A nanobody against a nuclear transport factor 2 family protein

Let us begin with an asparagine. It sits in a loop between two strands of our target, a nuclear transport factor 2 family protein from an unclassified Paraflavitalea, and all three of the nanobody's binding loops, the CDRs, converge on it. The structures here are models, so every effect on binding is a prediction too.

The target, possibly one domain of the protein: MDNRKIITEFLDAFDKNDLEGILSHIAEDASWDILNDQKIVGKEALRKFFYDNQNMKVVSATREHFIVDGDRASVGGEAICKNMDSGDEYDMYYCDVYGLKNGKINNMVTYTINKKK

The starting nanobody: QVQLQESGGGLVQAGDSLRLSCAASGRSISNYAMGWFRQAPGKEREFVAGIGSIFFRPHYADFVKGRFTISRDNVKNTVYLQMNSLKPEDTAVYYCAASESIYDLTDEEGYDYWGQGTQVTVSS

Folding the sequences together gives this model.
């Protein structure tokens, strides 16, 4: 399975709010560095994070920039996420940078810029 | 350059509440991670609470979890620390801090901008 397909399926799982689908693409020792928010280390910590935040839903996301070079990838665009409990929406520019190993995502760094003050 | 100014400190009794404010100027804090730290006499400065710029996720030191609440208002360019059930060991100078490039909000060294601090004194 090529790395572009792996990233595409991972992102599609977010679009479907398919938490075990998301986790199936993640390595056991993976990390997610979310700039100005938090760093999450390990698949079990990521599982807890996703289930603790399952009220957050991706309403829409573009993939305007999608670059794959070997075991590295970057996807950037615009996204709207919604807190399904409060109804709050978050409108942002995003850029995700990926590292892959043995067909699994083992590192992700996320940069965002809020569109509104 | 963002400038930070804390306020709301004072002398209170054990069990009382205080609300600290951190007013920012010079730049909008909308894309900054924000933190509160404290330093008691003779001790190193320590993390109290942090709040991310995305989804405003709060982070708390173990010793203050459940008693303190961090929040932010990007329209007013201000960060708050609501401190309830204050104890004498909470006596310290409380500092507001900001970063535009931090992943671990508990990491003091990741914060580039600091206020001058506000004194909180809790008597028994």
């Amino acid at each position: 399975m090529d790395n572009r397909k792996i990233i595409t399926e991972f992102l599609d799982a977010f679009d479907k709010n398919d938490l075990e689908g998301i986790l199936s693409h993640i390595a056991e020792d993976a990390s997610w560095d979310i700039l100005n928010d938090q760093k999450i280390v390990g698949k079990e910590a990521l599982r807890k994070f996703f289930y603790d935040n399952q009220n957050m839903k991706v309403v829409s996301a573009t993939r305007e920039h999608f670059i794959v070079d070997g075991d590295r990838a970057s996807v950037g665009g615009e996204a709207i996420c919604k807190n399904m409990d409060s109804g709050d929406e978050y409108d942002m520019y995003y850029c995700d940078v990926y590292g892959l190993k043995n067909g699994k995502i083992n590192n992700m760094v996320t940069y965002t810029i809020n569109k509104k003050k | 350059q963002v400038q930070l100014q804390e306020s709301g400190g004072g002398l209170v009794q054990a069990g009382d509440s205080l609300r600290l404010s951190c007013a920012a100027s010079g730049r909008s804090i909308s894309n900054y991670a924000m933190g509160w730290f404290r330093q008691a006499p003779g001790k190193e400065r320590e993390f109290v609470a942090g709040i991310g710029s995305i989804f405003f996720r709060p982070h708390y030191a173990d010793f203050v979890k459940g008693r303190f609440t961090i929040s932010r208002d990007n329209v007013k360019n201000t960060v708050y620390l609501q401190m309830n059930s204050l104890k004498p060991e909470d006596t310290a100078v409380y500092y507001c801090a900001a970063s535009e490039s931090i992943y671990d909000l508990t990491d003091e060294e990741g914060y580039d901008y600091w206020g001058q601090g506000t004194q909180v004194t809790v008597s028994s």

Numbering runs sequentially along each chain. That asparagine is the target's N36, which hydrogen-bonds to the backbone of the binder's N31, S53, E100, S101 and I102. Every substitution is in the binder, and each variant is built on and compared with the best design so far.

(1) N31Y in CDR1 with R57F in CDR2 is predicted to bind far worse. Originally, N31 lies against the target's I113 and hydrogen-bonds to the backbone of N114, while R57 rests on the target's F49. Two aromatic replacements may disrupt this arrangement, but the variant has no reliable placement to inspect.

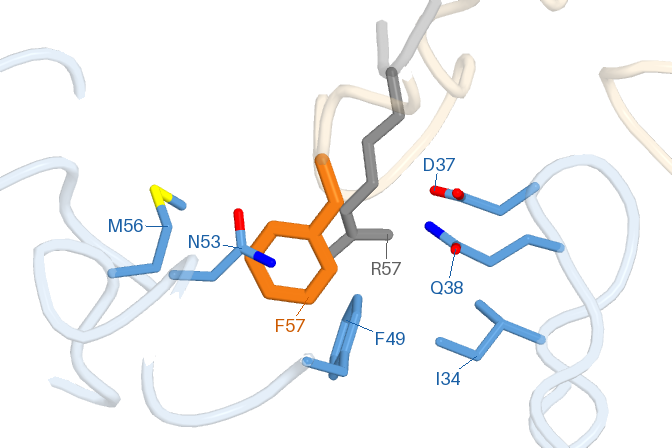
R57F near the target's D37, F49 and N53, with the old side chain gray, the new one orange and target residues blue. Throughout, dashed lines are the polar contacts of just the one model drawn; the discussion ignores those that don't recur across predictions.

(2) For F55Y in CDR2 with S99T in CDR3, the predicted effect is strongly negative. F55 nestles among the target's M56, C81 and Y90, and S99 just grazes N36. An added hydroxyl could be unwelcome in F55's largely nonpolar surroundings, though the binding geometry is too uncertain to tell.

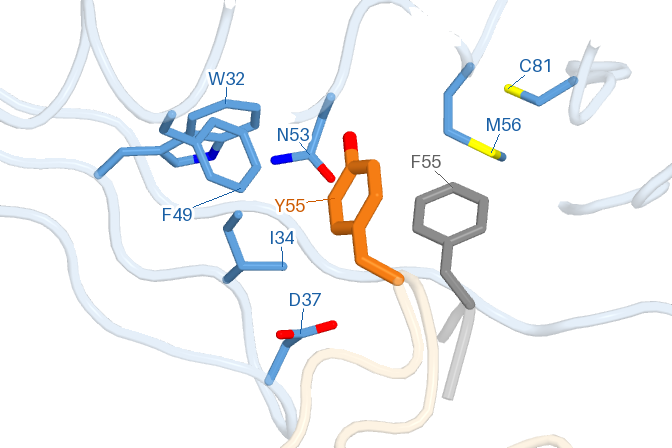
F55Y beside the target's F49, M56 and C81.

(3) N31E with I102T in CDR3 ranks far worse, and again no dependable complex emerges. Glutamate lacks the hydrogen-bond donor of N31's amide, and threonine adds polarity where I102's backbone grips the target's N36. Both replacements of N31 have fared badly, although neither came alone.

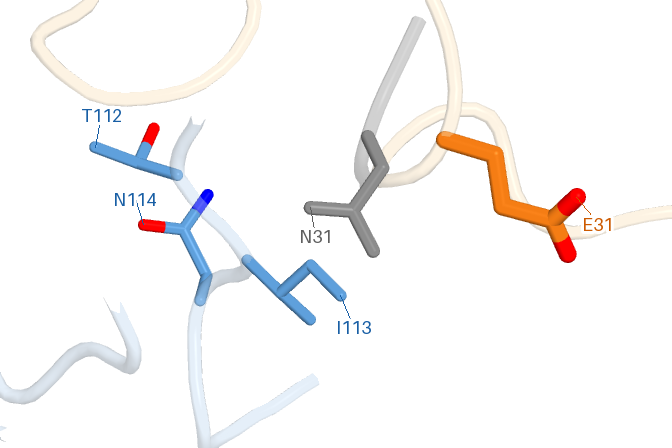
N31E, overlaid on the earlier design's pose, near the target's T112, I113 and N114.

(4) G52E in CDR2 with S99E is computed to be highly unfavorable. Both original residues are small and skim the target's N36, with G52 also close to D37. Without a trustworthy model, we can only suspect that glutamates bring crowding and charge repulsion.

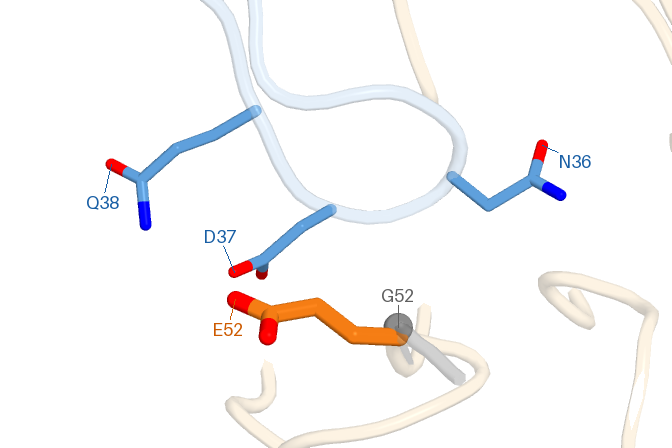
G52E, overlaid on the earlier design's pose, beside the target's N36, D37 and Q38.

(5) With S101Y and Y103L, both in CDR3, the modelled interaction gets stronger. Y101 keeps serine's backbone hydrogen bond to the target's N36 and now leans on L35. L103 covers D33, I34 and L35 as tyrosine did, though without the backbone bond to K39, and the binder's I102 settles against N36. Extra nonpolar contact around this loop plausibly explains the gain. We carry both substitutions forward.

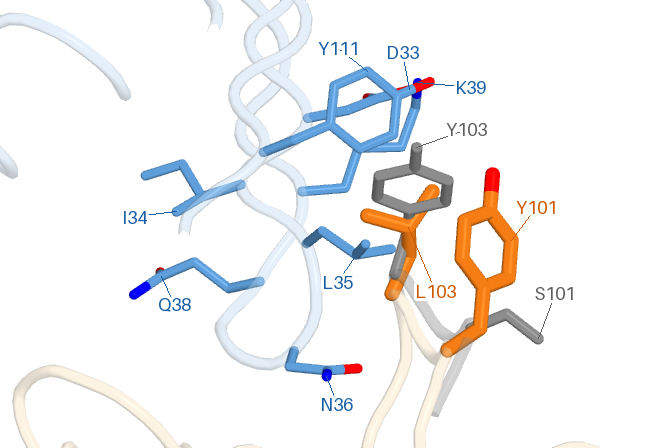
S101Y and Y103L around the target's D33, I34, L35 and N36.

(6) S53N in CDR2 with L105E in CDR3 ranks far worse, leaving the binder's placement unresolved. S53 was bonded backbone to backbone with the target's N36, and L105 lay against D37. Asparagine may fit poorly beside the loop, and glutamate would probably repel that aspartate.

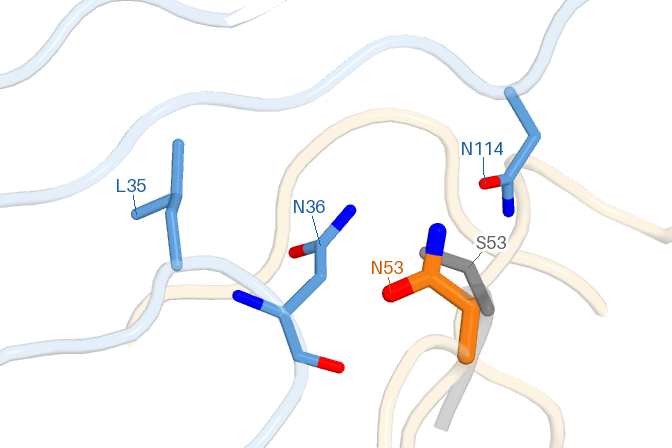
S53N next to the target's L35, N36 and N114.

(7) The CDR2 pair S53T and I54F is predicted to bind better. T53 keeps the backbone link to the target's N36, presses against that residue and bonds through its backbone to N114. Where I54 touched M92, T112 and N114, F54 reaches W32, I34 and D37 while keeping T112, so the ring seems well suited to this mostly nonpolar patch. The binder's N31 and F56 also gain contact with N114, and F56 with Y90, although N31 and Y101 lose their backbone bonds to N36. This becomes the best design so far.

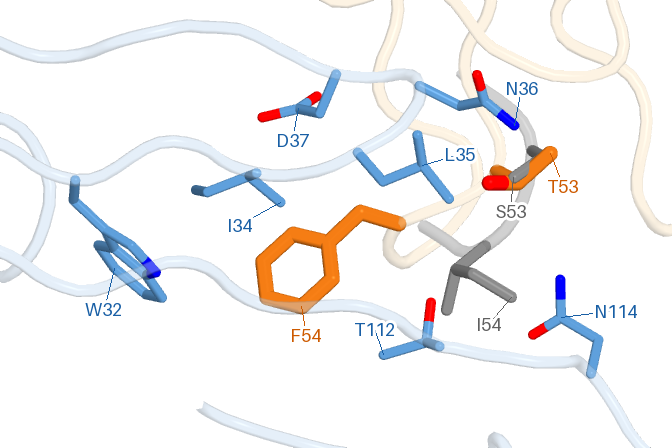
S53T and I54F among the target's W32, I34, N36, D37 and T112.

(8) S30F in CDR1 with L103G leaves predicted binding about the same. F30 trades a backbone hydrogen bond to the target's N114 for contact along N114, K115 and K116. Glycine gives up leucine's contact with D33 and only brushes I34, D37 and Q38. A gain may be cancelling a loss, or neither may matter much. We keep S30 and L103.

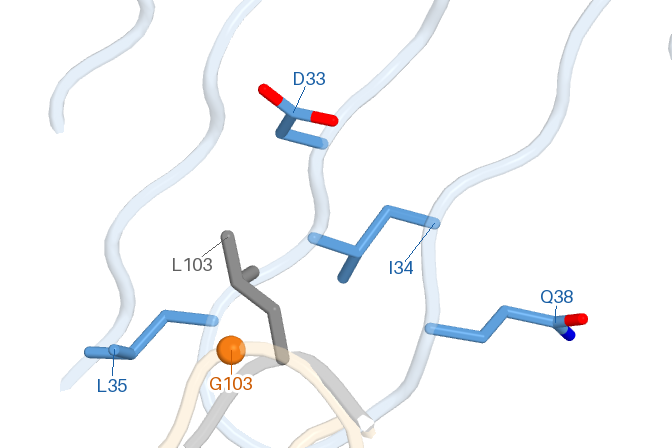
L103G by the target's D33, I34, L35 and Q38.

(9) The modelled interaction gets much weaker with F56R in CDR2 and Y101F. F56 rested on the target's Y90 and N114, whereas arginine scarcely reaches D37 and Y90. F101 still covers L35 and regains the backbone bond to N36. Nearby, the binder's F54 exchanges the target's W32 for M56, and T53 loses its bond to N114. Removing the ring at 56 looks the likelier cause, though the two changes are not separated.

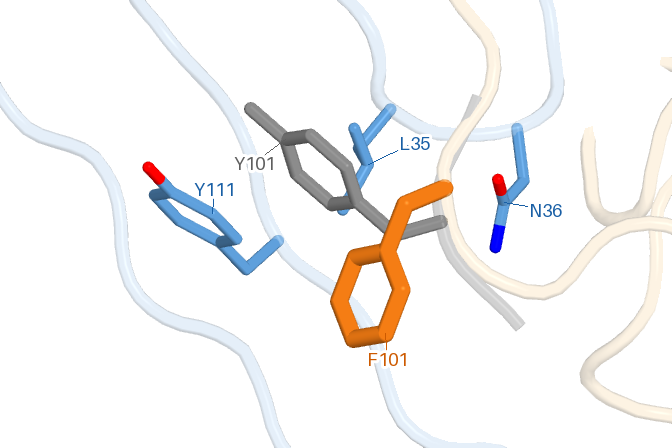
Y101F near the target's L35, N36 and Y111.

(10) F54H with I102L ranks worse. Histidine retains the target's I34 and D37 but loses W32 and T112, suggesting that a smaller, more polar ring fills the patch less well. L102 preserves the backbone bonds to N36 but no longer sits snugly against it. Either loss could contribute.

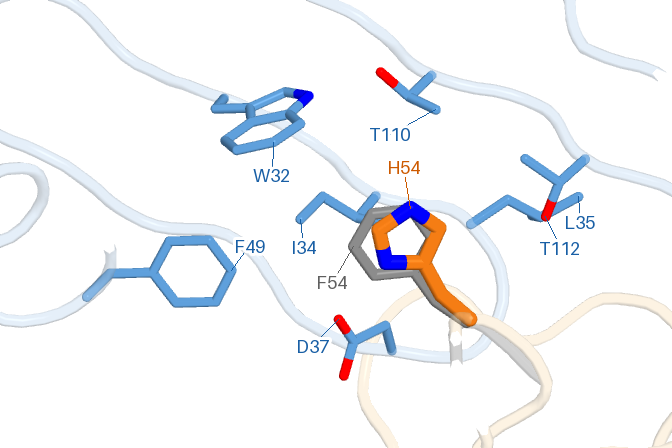
F54H facing the target's W32, I34, D37 and T112.

(11) For T53I with F54Y, the predicted effect is negative. I53 makes the same contacts as threonine, while Y54 keeps the target's W32, I34 and D37 but loses T112. The binder's N31 and H59 also ease away from N114 and D37, respectively. Y101 and L103 recover backbone bonds to N36 and K39, but these apparently cannot offset a poorer fit in CDR2.

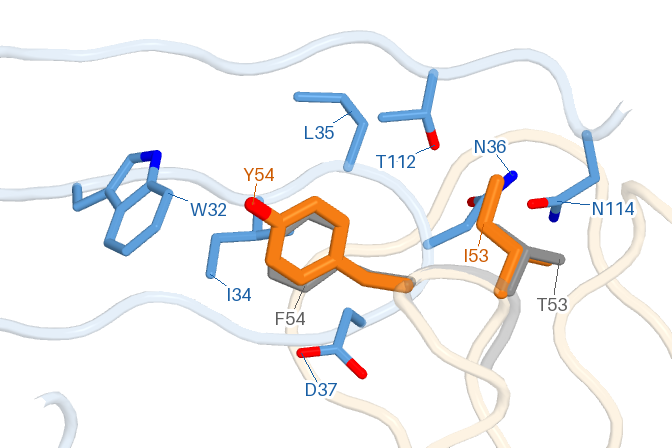
T53I and F54Y beside the target's W32, I34, N36 and T112.

(12) G52E with L103N is predicted to bind far worse, with no credible docking arrangement. G52 previously just skirted the target's N36, and L103 lay against D33. Both variants containing G52E have ended this way, which suggests there is little room at 52, though the polar N103 may share responsibility.

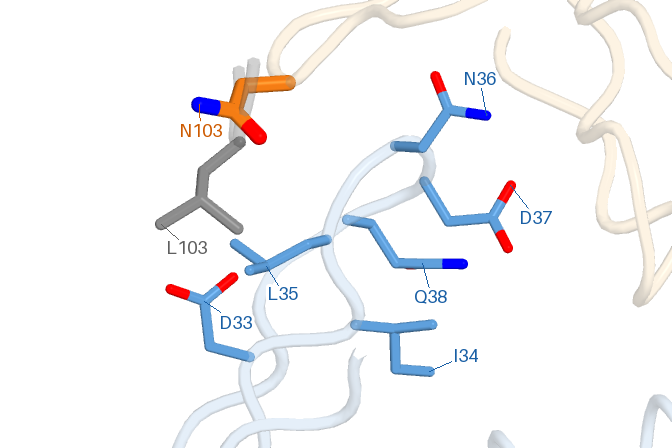
L103N near the target's D33, I34, L35 and Q38.

(13) T53S with P58T, both in CDR2, is computed to be favorable. The restored serine gives up threonine's close fit against the target's N36 but keeps the backbone bonds to N36 and N114. Neither proline nor threonine at 58 touches the target consistently. Elsewhere, the binder's N31 and L103 recover backbone bonds to N36 and K39. The loop may be settling differently, but the local contacts do not explain the gain. Both substitutions stay.

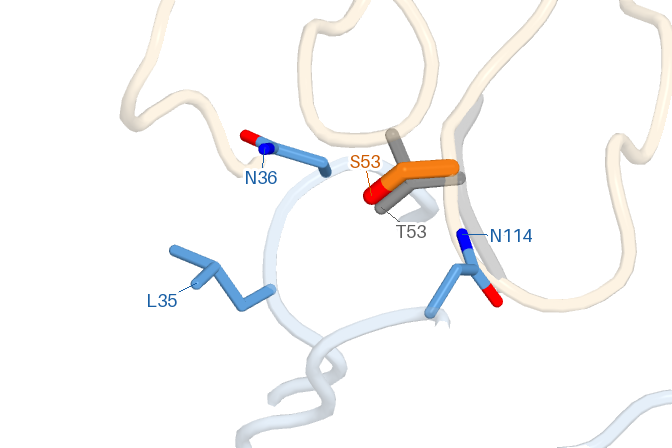
T53S alongside the target's L35, N36 and N114.

(14) A33G in CDR1 with F54W ranks far worse. Glycine loses the methyl group that rested on the target's N36. Tryptophan keeps all of phenylalanine's partners and adds F49, yet the binder's N31 loses close contact with N114, and H59 its hydrogen bond to the D37 backbone. The larger ring may displace its neighbors, or the missing methyl may loosen the hold on N36.

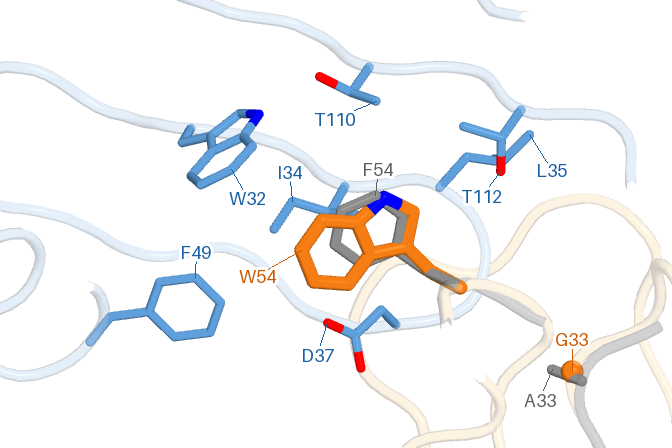
F54W among the target's W32, I34, F49 and T112.

(15) E100S in CDR3 with L103D is computed to be strongly unfavorable. S100 retains the backbone bond to the target's N36. D103, however, loses leucine's contacts with D33 and I34 and its backbone bond to K39, and places a negative charge near D33. The binder's R57 now lies against D37, while H59 loses its bond to that residue's backbone. Repulsion between the aspartates is the likeliest explanation.

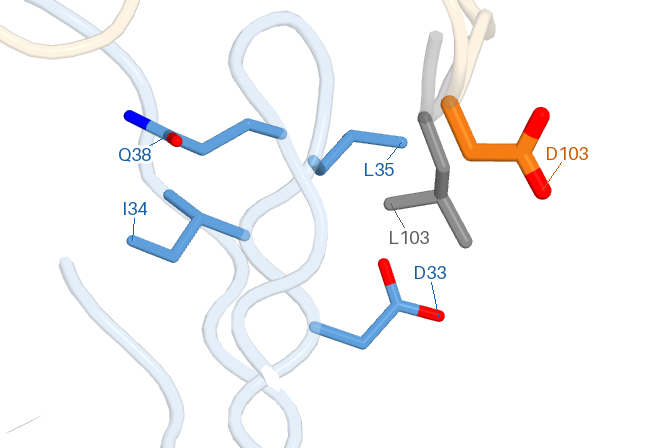
L103D next to the target's D33, I34 and L35.

The best design overall is variant 13, which carries I54F, P58T, S101Y and Y103L. It is predicted to bind far better than the start, and its interface is modelled with confidence.

Its sequence: QVQLQESGGGLVQAGDSLRLSCAASGRSISNYAMGWFRQAPGKEREFVAGIGSFFFRTHYADFVKGRFTISRDNVKNTVYLQMNSLKPEDTAVYYCAASEYILDLTDEEGYDYWGQGTQVTVSS

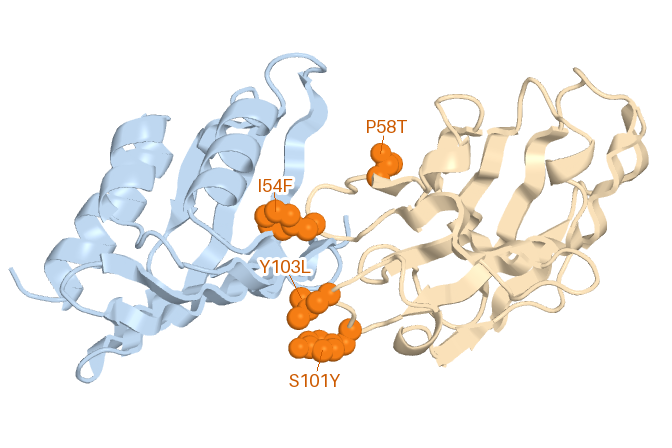
The final complex, with the target pale blue, the binder pale orange and side chains that differ from the start as orange spheres.

So what does this target want? With the caution that the substitutions all came in pairs, the predictions favor surrounding its N36 with backbone hydrogen bonds from binder positions 31, 53, 100 and 102. Close by, they favor asparagine at 31, isoleucine at 102 and small residues: alanine at 33, glycine at 52, and serine or threonine at 53.

Around that center, they favor aromatic rings. The binder's F54 covers the target's W32, I34 and T112, and appears preferable to histidine, tyrosine or tryptophan. F55 meets M56, C81, Y90 and M92, F56 meets Y90 and N114, and Y101 covers L35. Leucine suits position 103, although glycine was tolerated alongside S30F.

Finally, the target's D37 takes a salt bridge from the binder's R57 and hydrogen bonds from H59. The predictions argue against acidic residues at 52, 103 and 105, near the target's D33 and D37, and against giving up the ring at 56.